# A minibinder against a Mut7-C RNAse domain-containing protein

The surface covered by this binder lay on a Mut7-C RNAse domain-containing protein from a Cloacimonadota bacterium. It combined a partly helical stretch bearing leucine, proline and tyrosine side chains with a neighboring strand whose backbone was open to hydrogen bonding.

Target sequence: MAENRKKFLLDENLAKLAKWLRMLGYDVAIYRSINNEKKISLCNKERRVYLTRSNKIAKRKEIFSRMLIRTEKYDEQLLEMSHLLEFNNKMLSSRCLVCNDKLQKIQVEKIKDLIPKYVTDNFSDFKICRKCGKIFWNGSHYAAMKSKLKNLLTT

Starting binder sequence, 72 residues: NRFESPEDKKIQKALLEFIEELKEKLKKKGLLNEEAEKFFKKYGEAIEKGDKKAGEEFLLESSALVNRLLNQ

Structure prediction before any mutation:
Amino acid sequence: MAENRKKFLLDENLAKLAKWLRMLGYDVAIYRSINNEKKISLCNKERRVYLTRSNKIAKRKEIFSRMLIRTEKYDEQLLEMSHLLEFNNKMLSSRCLVCNDKLQKIQVEKIKDLIPKYVTDNFSDFKICRKCGKIFWNGSHYAAMKSKLKNLLTT
Amino acid sequence: NRFESPEDKKIQKALLEFIEELKEKLKKKGLLNEEAEKFFKKYGEAIEKGDKKAGEEFLLESSALVNRLLNQ
């Protein structure tokens, strides 16, 4: 397990970037409905790198670690911050893309009524987010995201 | 972006059938509320029009919705 792997805090306007960082297995927090002072306090307490598009926040010296994200498209943002990232096959798909919680393996018998038969017939290795109930498997969507990340983050 | 290939069209049909199957299961349990009805209508219409991305979103979102309803 990679010790000292970076953790991130992102503003709400970076939610798509957060989804892709979670696909890489990173712990990415988005704290909704709290003021900036509280976000900064949590960021520092949890030792997260604060990624923001706000020049004002990026200039706050009291933030433990911060980076201004200048680009608008998520794939350009991934490249912009690539020096902070590691592509690691073992960590891919280890986190819920929505909730940030670690995914848990689940046997198909417990979820077969929640997904179409063609999925249960053709795929294995199902995972569930216990917080939100979303079910993940290694289908075409996952394969496309993995291929995109591999192409962006490895030569 | 769109269900085009013969394989895609089989998936499209399977998704539309699965929507009706989920609705019937929820109805039997008394859990097919207004939120669930709107959810299935939104995605059913998009999938029927051939929106492949909507099919992917439906699969991800429907498990969360159904799990929430069943765990009330």
């Amino acid at each position: 397990m990679a010790e000292n792997r970076k953790k991130f805090l992102l503003d709400e306007n970076l939610a798509k970037l957060a989804k892709w960082l979670r696909m890489l297995g990173y712990d990415v927090a988005i704290y909704r409905s709290i003021n900036n002072e509280k976000k900064i306090s949590l960021c520092n307490k949890e030792r997260r790198v604060y990624l923001t598009r706000s020049n004002k926040i990026a200039k706050r010296k009291e933030i433990f670690s911060r980076m201004l994200i200048r680009t608008e498209k998520y794939d350009e943002q991934l490249l912009e911050m690539s020096h902070l990232l590691e592509f690691n096959n073992k960590m891919l798909s280890s986190r819920c893309l929505v909730c940030n919680d670690k995914l848990q393996k689940i046997q198909v018998e417990k979820i077969k009524d929640l997904i179409p038969k063609y999925v249960t017939d053709n795929f294995s290795d199902f995972k569930i987010c216990r917080k939100c109930g979303k079910i993940f498997w290694n289908g075409s969507h996952y394969a496309a995201m993995k291929s995109k990340l591999k192409n962006l983050l490895t030569t | 972006n769109r269900f085009e290939s013969p394989e895609d069209k089989k998936i499209q049909k399977a998704l539309l059938e699965f929507i009706e199957e989920l609705k019937e299961k929820l109805k039997k349990k008394g859990l097919l509320n207004e939120e669930a009805e709107k959810f299935f209508k939104k995605y059913g219409e998009a999938i029927e029009k051939g929106d492949k991305k909507a099919g992917e979103e439906f699969l991800l979102e429907s498990s969360a919705l159904v799990n929430r309803l069943l765990n009330q």

All structures and binding effects described here came from computation rather than experiment.

On helix 1 of the starting binder, Ile11 and Ala14 rested against target Tyr118, Phe18 covered target Leu114, Ile115 and Pro116, and Lys25 formed a salt bridge with target Asp113. On helix 3, Leu59 met target Pro116 and Trp137, and Val66 met target Leu114, while binder Leu60, Glu61, Ser63 and Asn67 lined the target strand from Gly133 to Phe136. Each design was made from the best sequence so far, called the parent sequence, and was compared with it.

## Helix 1 and the surface around target Pro116

The first design combined Phe18Ala, Lys25Arg and Ala64His. Binder Phe18 had covered target Leu114 through Pro116, Lys25 had paired with target Asp113, and Ala64 had only grazed target Cys132 through Lys134. With these mutations in place, the binder was predicted to hold the target about as before, and the parent sequence was kept.

Ala18 now touched target Tyr118, Arg25 hydrogen-bonded to the backbone of target Asp113 and Ile115, and His64 lay against target Lys134 and hydrogen-bonded to it. Binder Leu15 and Glu21 gained contacts with target Tyr118 and Lys117, respectively, while binder Ile11 and Leu60 lost their packing. The new interactions may have offset the missing ring.

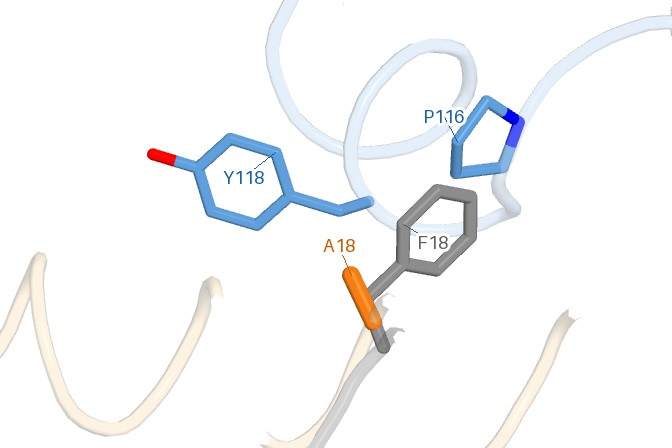
Phe18Ala near target Pro116 and Tyr118, with the old binder laid onto the new pose, the old side chain in gray, the new one in orange and target residues in blue. Throughout, dashed lines are the polar contacts of just the one model drawn; the discussion ignores those that don't recur across predictions.

Leu15Trp enlarged a binder residue that had lightly brushed target Pro116 and Tyr118. When binding was modelled, the mutation hurt it severely. The binder could no longer be placed reliably, so there were no new contacts to inspect. Possibly the bulky indole needed more room than this spot allowed.

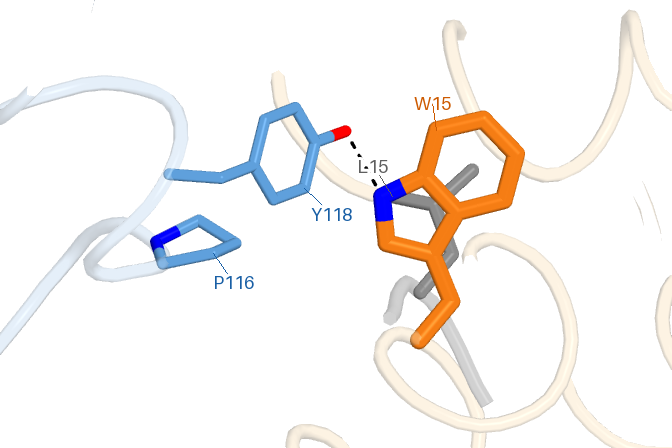
Leu15Trp beside target Pro116 and Tyr118.

Phe18Gln put a flexible amide in place of the binder ring that covered target Leu114, Ile115 and Pro116. The predicted binding outlook was strongly negative, and no dependable complex emerged. Glutamine probably could not stand in for a flat packing surface, and unlike the earlier alanine it came with no other mutations that might compensate.

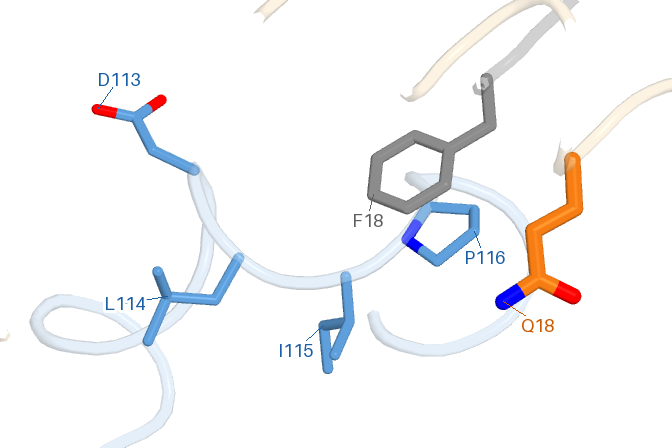
Phe18Gln with target Asp113, Leu114, Ile115 and Pro116.

## Helix 3 along the target strand

Ser63Gly removed a binder side chain that sat against target Ile135 and hydrogen-bonded to its backbone. Computed binding after this mutation was reduced. Gly63 made only glancing contact with target Leu114, Gly133 and Ile135, although binder Ala64 settled onto target Gly133. The lost hydrogen bond and packing were likely causes, perhaps along with glycine's low helix propensity.

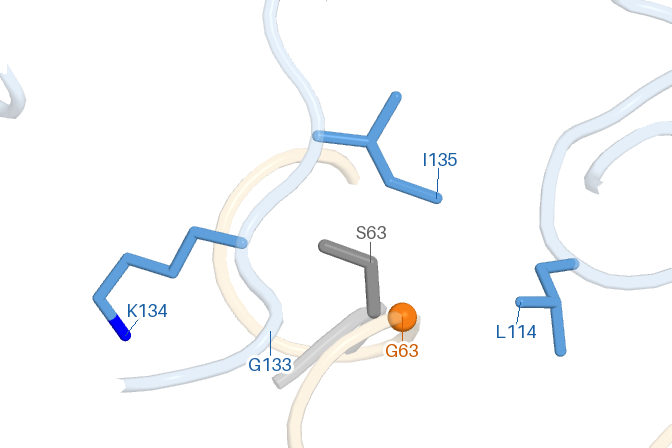
Ser63Gly among target Leu114, Gly133, Lys134 and Ile135.

Glu56Asp shortened an acidic binder side chain that just reached target Ser140 and His141. In this variant, predicted recognition of the target was intact, and the parent sequence stayed the same. Asp56 had no persistent partner on the target, suggesting that the original contact had contributed little.

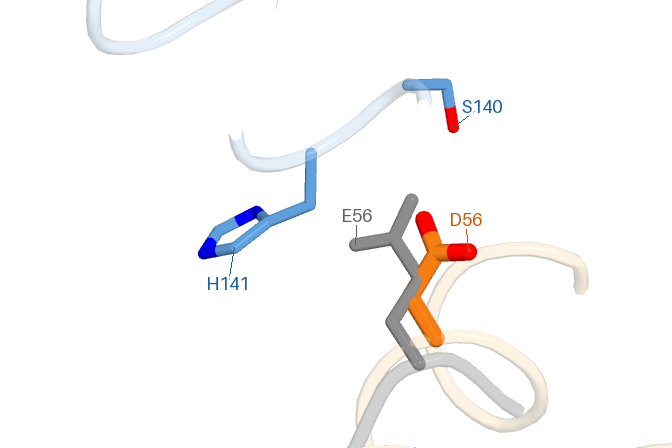
Glu56Asp near target Ser140 and His141.

## Helix 1 opposite target Asp113 to Tyr118

The next design joined Phe18His and Glu21Lys to Glu56Asp. Binder Phe18 had lain across target Leu114 through Pro116, Glu21 had lacked a consistent contact, and Glu56 had skimmed target Ser140 and His141. Once these mutations were made, the binder was predicted to bind more tightly, and this design became the parent sequence.

His18 preserved the ring's packing and added a hydrogen bond to the backbone of target Leu114. Lys21 found no stable partner, Asp56 grazed target His141, and binder Lys25 lost its salt bridge to target Asp113. Histidine's polar ring plausibly suited this mix of nonpolar surface and exposed backbone, but the gain could not be assigned to any one mutation.

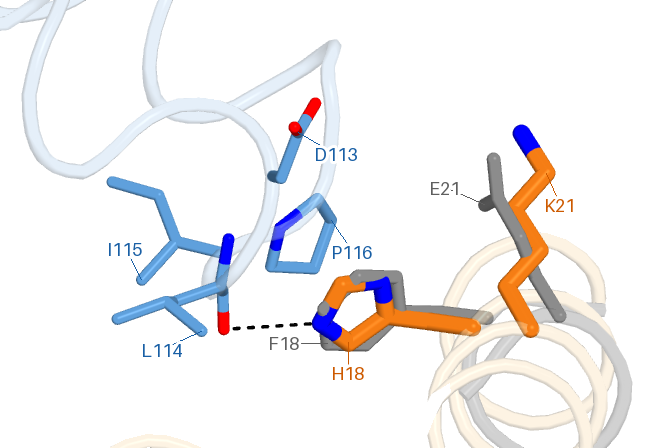
Phe18His and Glu21Lys with target Asp113 through Pro116.

Ile11Met, Ala14Leu and His18Lys were then introduced together. Binder Ile11 and Ala14 had both contacted target Tyr118, while His18 had covered target Leu114 through Pro116. Evaluation of the trio predicted a large loss of binding, with no trustworthy placement of the binder. Crowding at the tyrosine or removal of the histidine ring could have been responsible, but this design did not separate them.

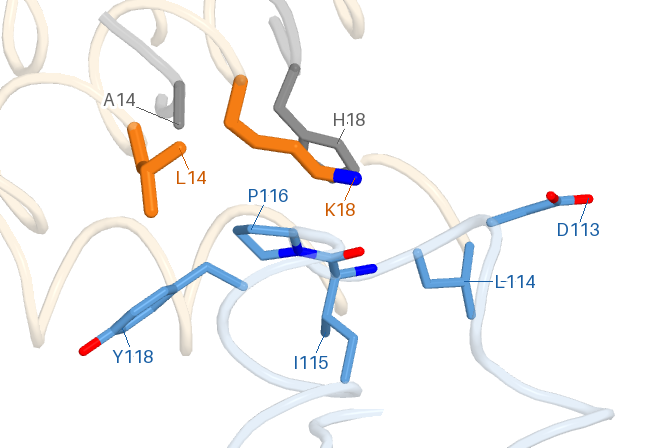
His18Lys and Ala14Leu facing target Asp113 through Pro116 and Tyr118.

## Helix 3 around target Gly133

Ser63Trp placed the largest side chain where the binder's serine had touched target Ile135 and bonded to its backbone. The computed outlook for binding was far poorer, and the complex had no well-defined arrangement. Together with the glycine result, this suggested a tight site suited to a small hydrogen-bonding residue.

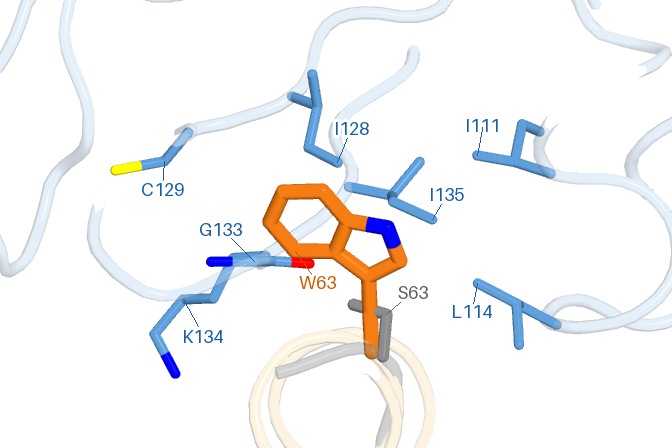
Ser63Trp, with the variant laid onto the earlier design's pose, among target residues including Leu114, Ile128, Gly133 and Ile135.

Ala64Gln lengthened a binder residue that, in this parent sequence, rested on target Lys134. Predicted binding after the change was weaker. Gln64 still lay against the lysine, but binder Leu60 lost contact with target Phe136. Glutamine may have disturbed nearby packing without adding anything in return. The earlier design containing His64 had also lost that contact, but had gained hydrogen bonds.

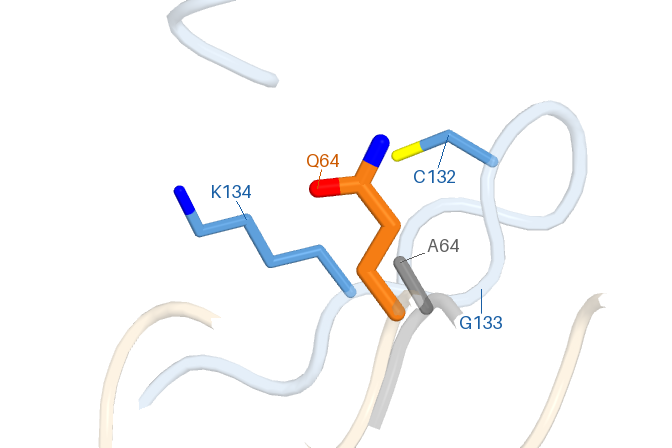
Ala64Gln beside target Cys132, Gly133 and Lys134.

Asn67Leu replaced a binder amide that contacted target Gly133 and hydrogen-bonded to its backbone. In this variant, modelled recognition of the target was better, and the mutation was carried forward in a new parent sequence. Leu67 gave up the hydrogen bond but stayed against Gly133 and also reached target Leu114. Burying nonpolar surface there was probably worth more than a polar interaction for which water could compete.

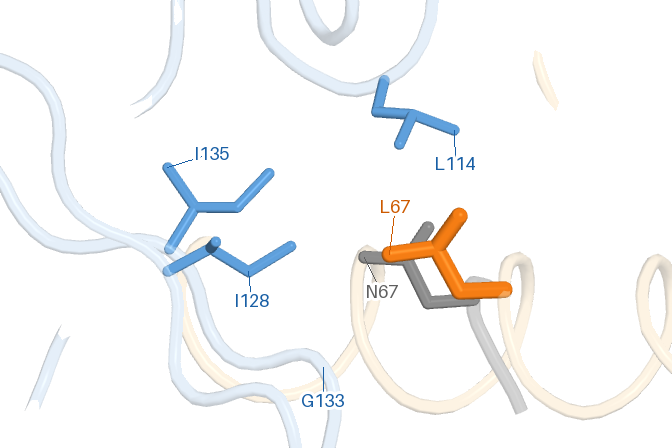
Asn67Leu with target Leu114, Ile128, Gly133 and Ile135.

## The patch around target Leu114 and Pro116

His18Phe restored the binder's original ring where histidine had covered target Leu114 through Pro116 and bonded to the Leu114 backbone. With phenylalanine back, the binder was expected to bind much as before, and the parent sequence retained histidine.

Phe18 covered the same residues without the hydrogen bond. That bond therefore seemed dispensable in this background, a further reason not to credit histidine alone for the gain made when it was introduced.

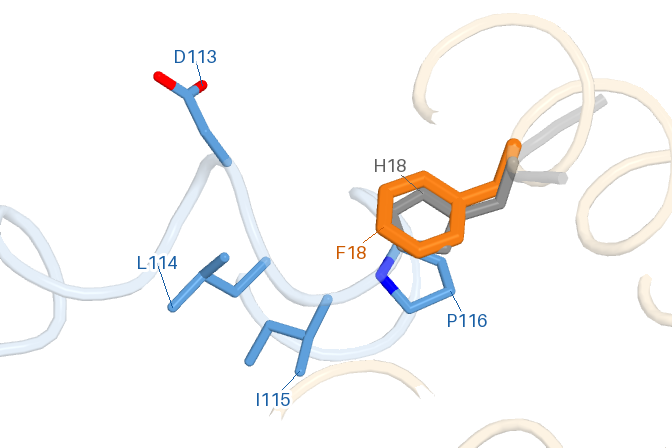
His18Phe against target Asp113, Leu114, Ile115 and Pro116.

Lys25Leu removed the charge from a binder residue that by now made only faint contact with target Asp113. In the calculations, the mutation neither helped nor hurt binding, and it was not kept. Leu25 made no lasting contact with the target, so the position appeared to be peripheral.

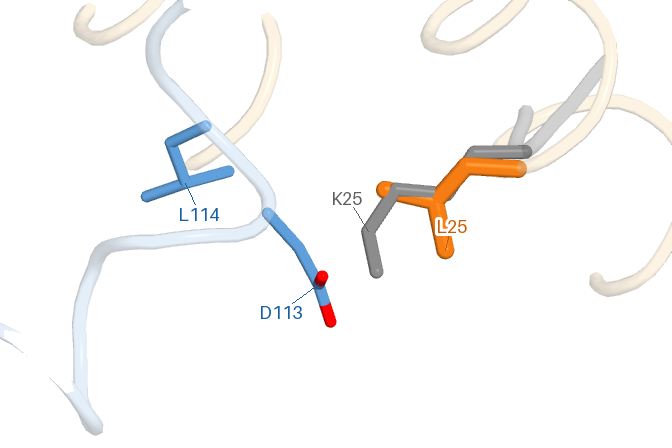
Lys25Leu near target Asp113 and Leu114.

His18Ala left a methyl group where the binder's ring had spanned target Leu114 through Pro116 and bonded to the backbone. The predicted binding outlook was sharply negative. Ala18 reached only target Pro116, and a renewed salt bridge between binder Lys25 and target Asp113 did not make up the difference. The ring's broad contact appeared important, which supported the idea that the accompanying mutations had compensated for alanine in the first design.

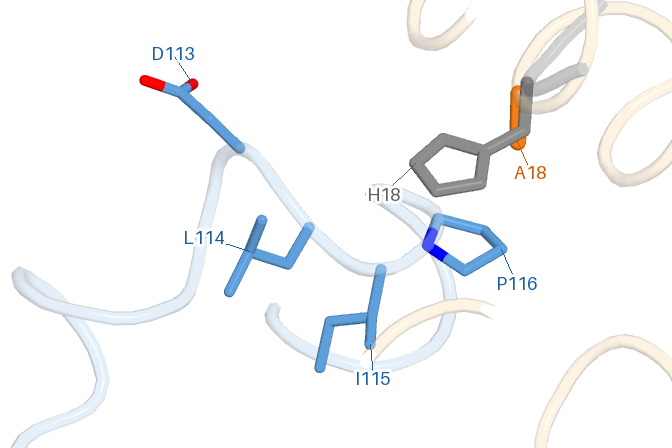
His18Ala opposite target Asp113 through Pro116.

Lys21Pro, Leu59Met and Leu67Ala altered both contacting helices. Binder Lys21 had no regular partner, Leu59 had lain against target Pro116 and Trp137, and Leu67 against target Leu114 and Gly133. Computed binding after these mutations was greatly reduced, and the binder's position became uncertain. Proline might have distorted helix 1, alanine might have shed useful packing, or methionine might have fitted poorly. Their separate effects remained unknown.

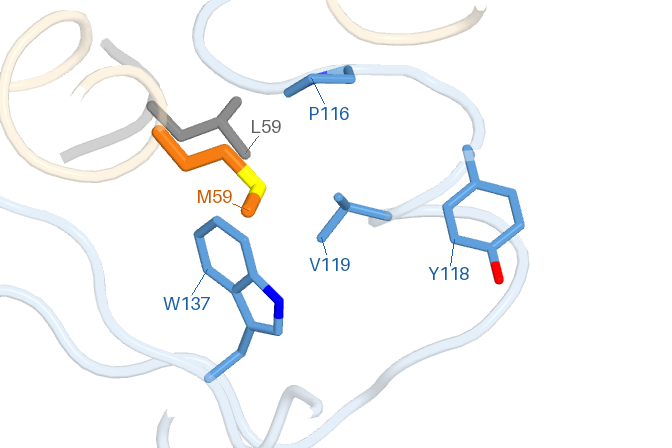
Leu59Met among target Pro116, Tyr118, Val119 and Trp137.

His18Arg substituted a long, positively charged side chain for the binder ring lying over target Leu114, Ile115 and Pro116. In this variant, predicted recognition of the target was far poorer.

Arg18 hydrogen-bonded to the backbone of target Asp113 and Ile115 and still touched Ile115 and Pro116, while binder Lys25 regained its salt bridge to Asp113. However, the packing and hydrogen bond from position 18 to target Leu114 were gone. Added polar contacts apparently could not replace a compact ring seated on this patch.

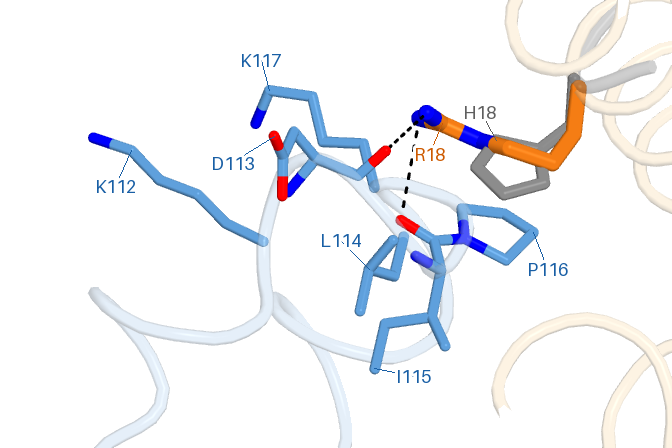
His18Arg alongside target Lys112 through Lys117.

His18Glu brought a negative charge to the same binder position, again replacing the ring over target Leu114 through Pro116. When evaluated, it was predicted to hurt binding badly. Glu18 remained against target Ile115 and Pro116 but lost Leu114. Since both charges fared poorly, the likely problem was the missing ring, perhaps compounded by the cost of partly burying a charged group.

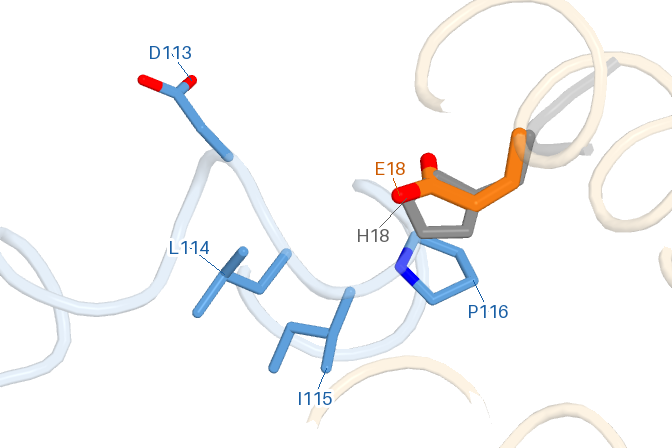
His18Glu with target Asp113, Leu114, Ile115 and Pro116.

## Helix 3 opposite target Cys132 to Phe136

Ser63Trp was tried again, now in the parent sequence carrying Leu67, where binder Ser63 touched target Ile135 and hydrogen-bonded to the backbone of both Gly133 and Ile135. With tryptophan installed, the binder was predicted to bind far more loosely. Once more no reliable complex was obtained, consistent with too little room for an indole between the binder helix and the target strand.

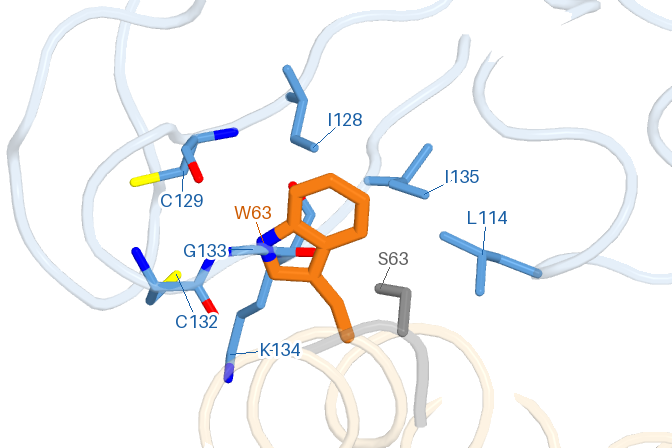
Ser63Trp, with the variant superimposed on the earlier design's pose, near target residues including Ile128, Cys132, Gly133 and Ile135.

Ala64Ser added a hydroxyl to a binder residue that now sat against target Gly133. Modelling showed neither benefit nor harm to binding, so alanine stayed. Ser64 exchanged that packing for a hydrogen bond to the backbone of target Cys132. This looked like an even trade, made without the loss of neighboring contact seen with glutamine.

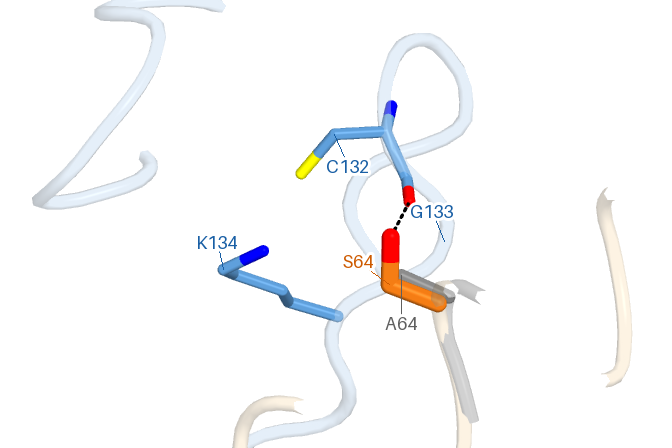
Ala64Ser next to target Cys132, Gly133 and Lys134.

Leu60Ile moved the branch point of a binder side chain that lay against target Lys134 and Phe136. The computed binding outlook was negative. Ile60 kept the lysine contact but no longer met the phenylalanine. Leucine branches farther from the backbone, and that shape probably let it reach the aromatic ring where an equally hydrophobic isomer did not.

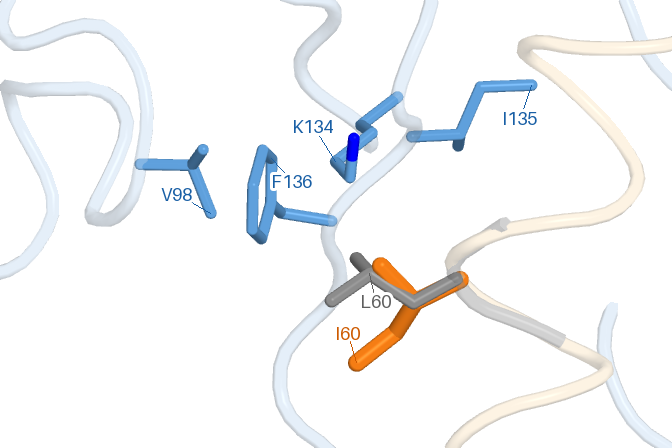
Leu60Ile with target Val98, Lys134, Ile135 and Phe136.

## The whole interface

The best design overall carried Phe18His, Glu21Lys, Glu56Asp and Asn67Leu. It was predicted to bind far better than the starting binder, and its interface was modelled with confidence.

Final binder sequence: NRFESPEDKKIQKALLEHIEKLKEKLKKKGLLNEEAEKFFKKYGEAIEKGDKKAGDEFLLESSALVLRLLNQ

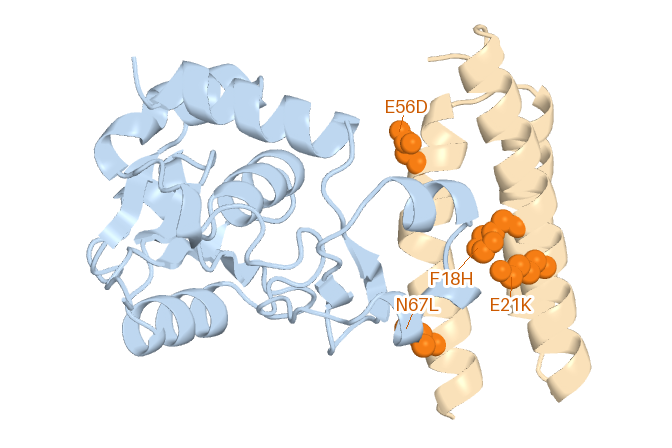
The whole final complex, with the target in pale blue, the binder in pale orange and the side chains that differ from the start as orange spheres.

On binder helix 1, the predictions favored a flat ring at position 18, either histidine or phenylalanine, spanning target Leu114, Ile115 and Pro116. Aliphatic side chains at positions 11, 14 and 15 completed this side of the interface around target Tyr118.

On helix 3, they favored a small hydrogen-bonding serine at position 63 against the target strand, leucine at 60 reaching target Phe136, and leucine at 67 bridging target Leu114 and Gly133. Position 64 accepted alanine or serine. Binder Leu59 and Val66 supplied further nonpolar packing and Glu61 paired with target Lys134, although none of these was tested alone. Positions 25 and 56 tolerated the substitutions tried.

The predictions argued against replacing the ring at binder position 18 with only a small, flexible or charged side chain. They also disfavored tryptophan at 15 or 63, glycine at 63, glutamine at 64 and isoleucine at 60.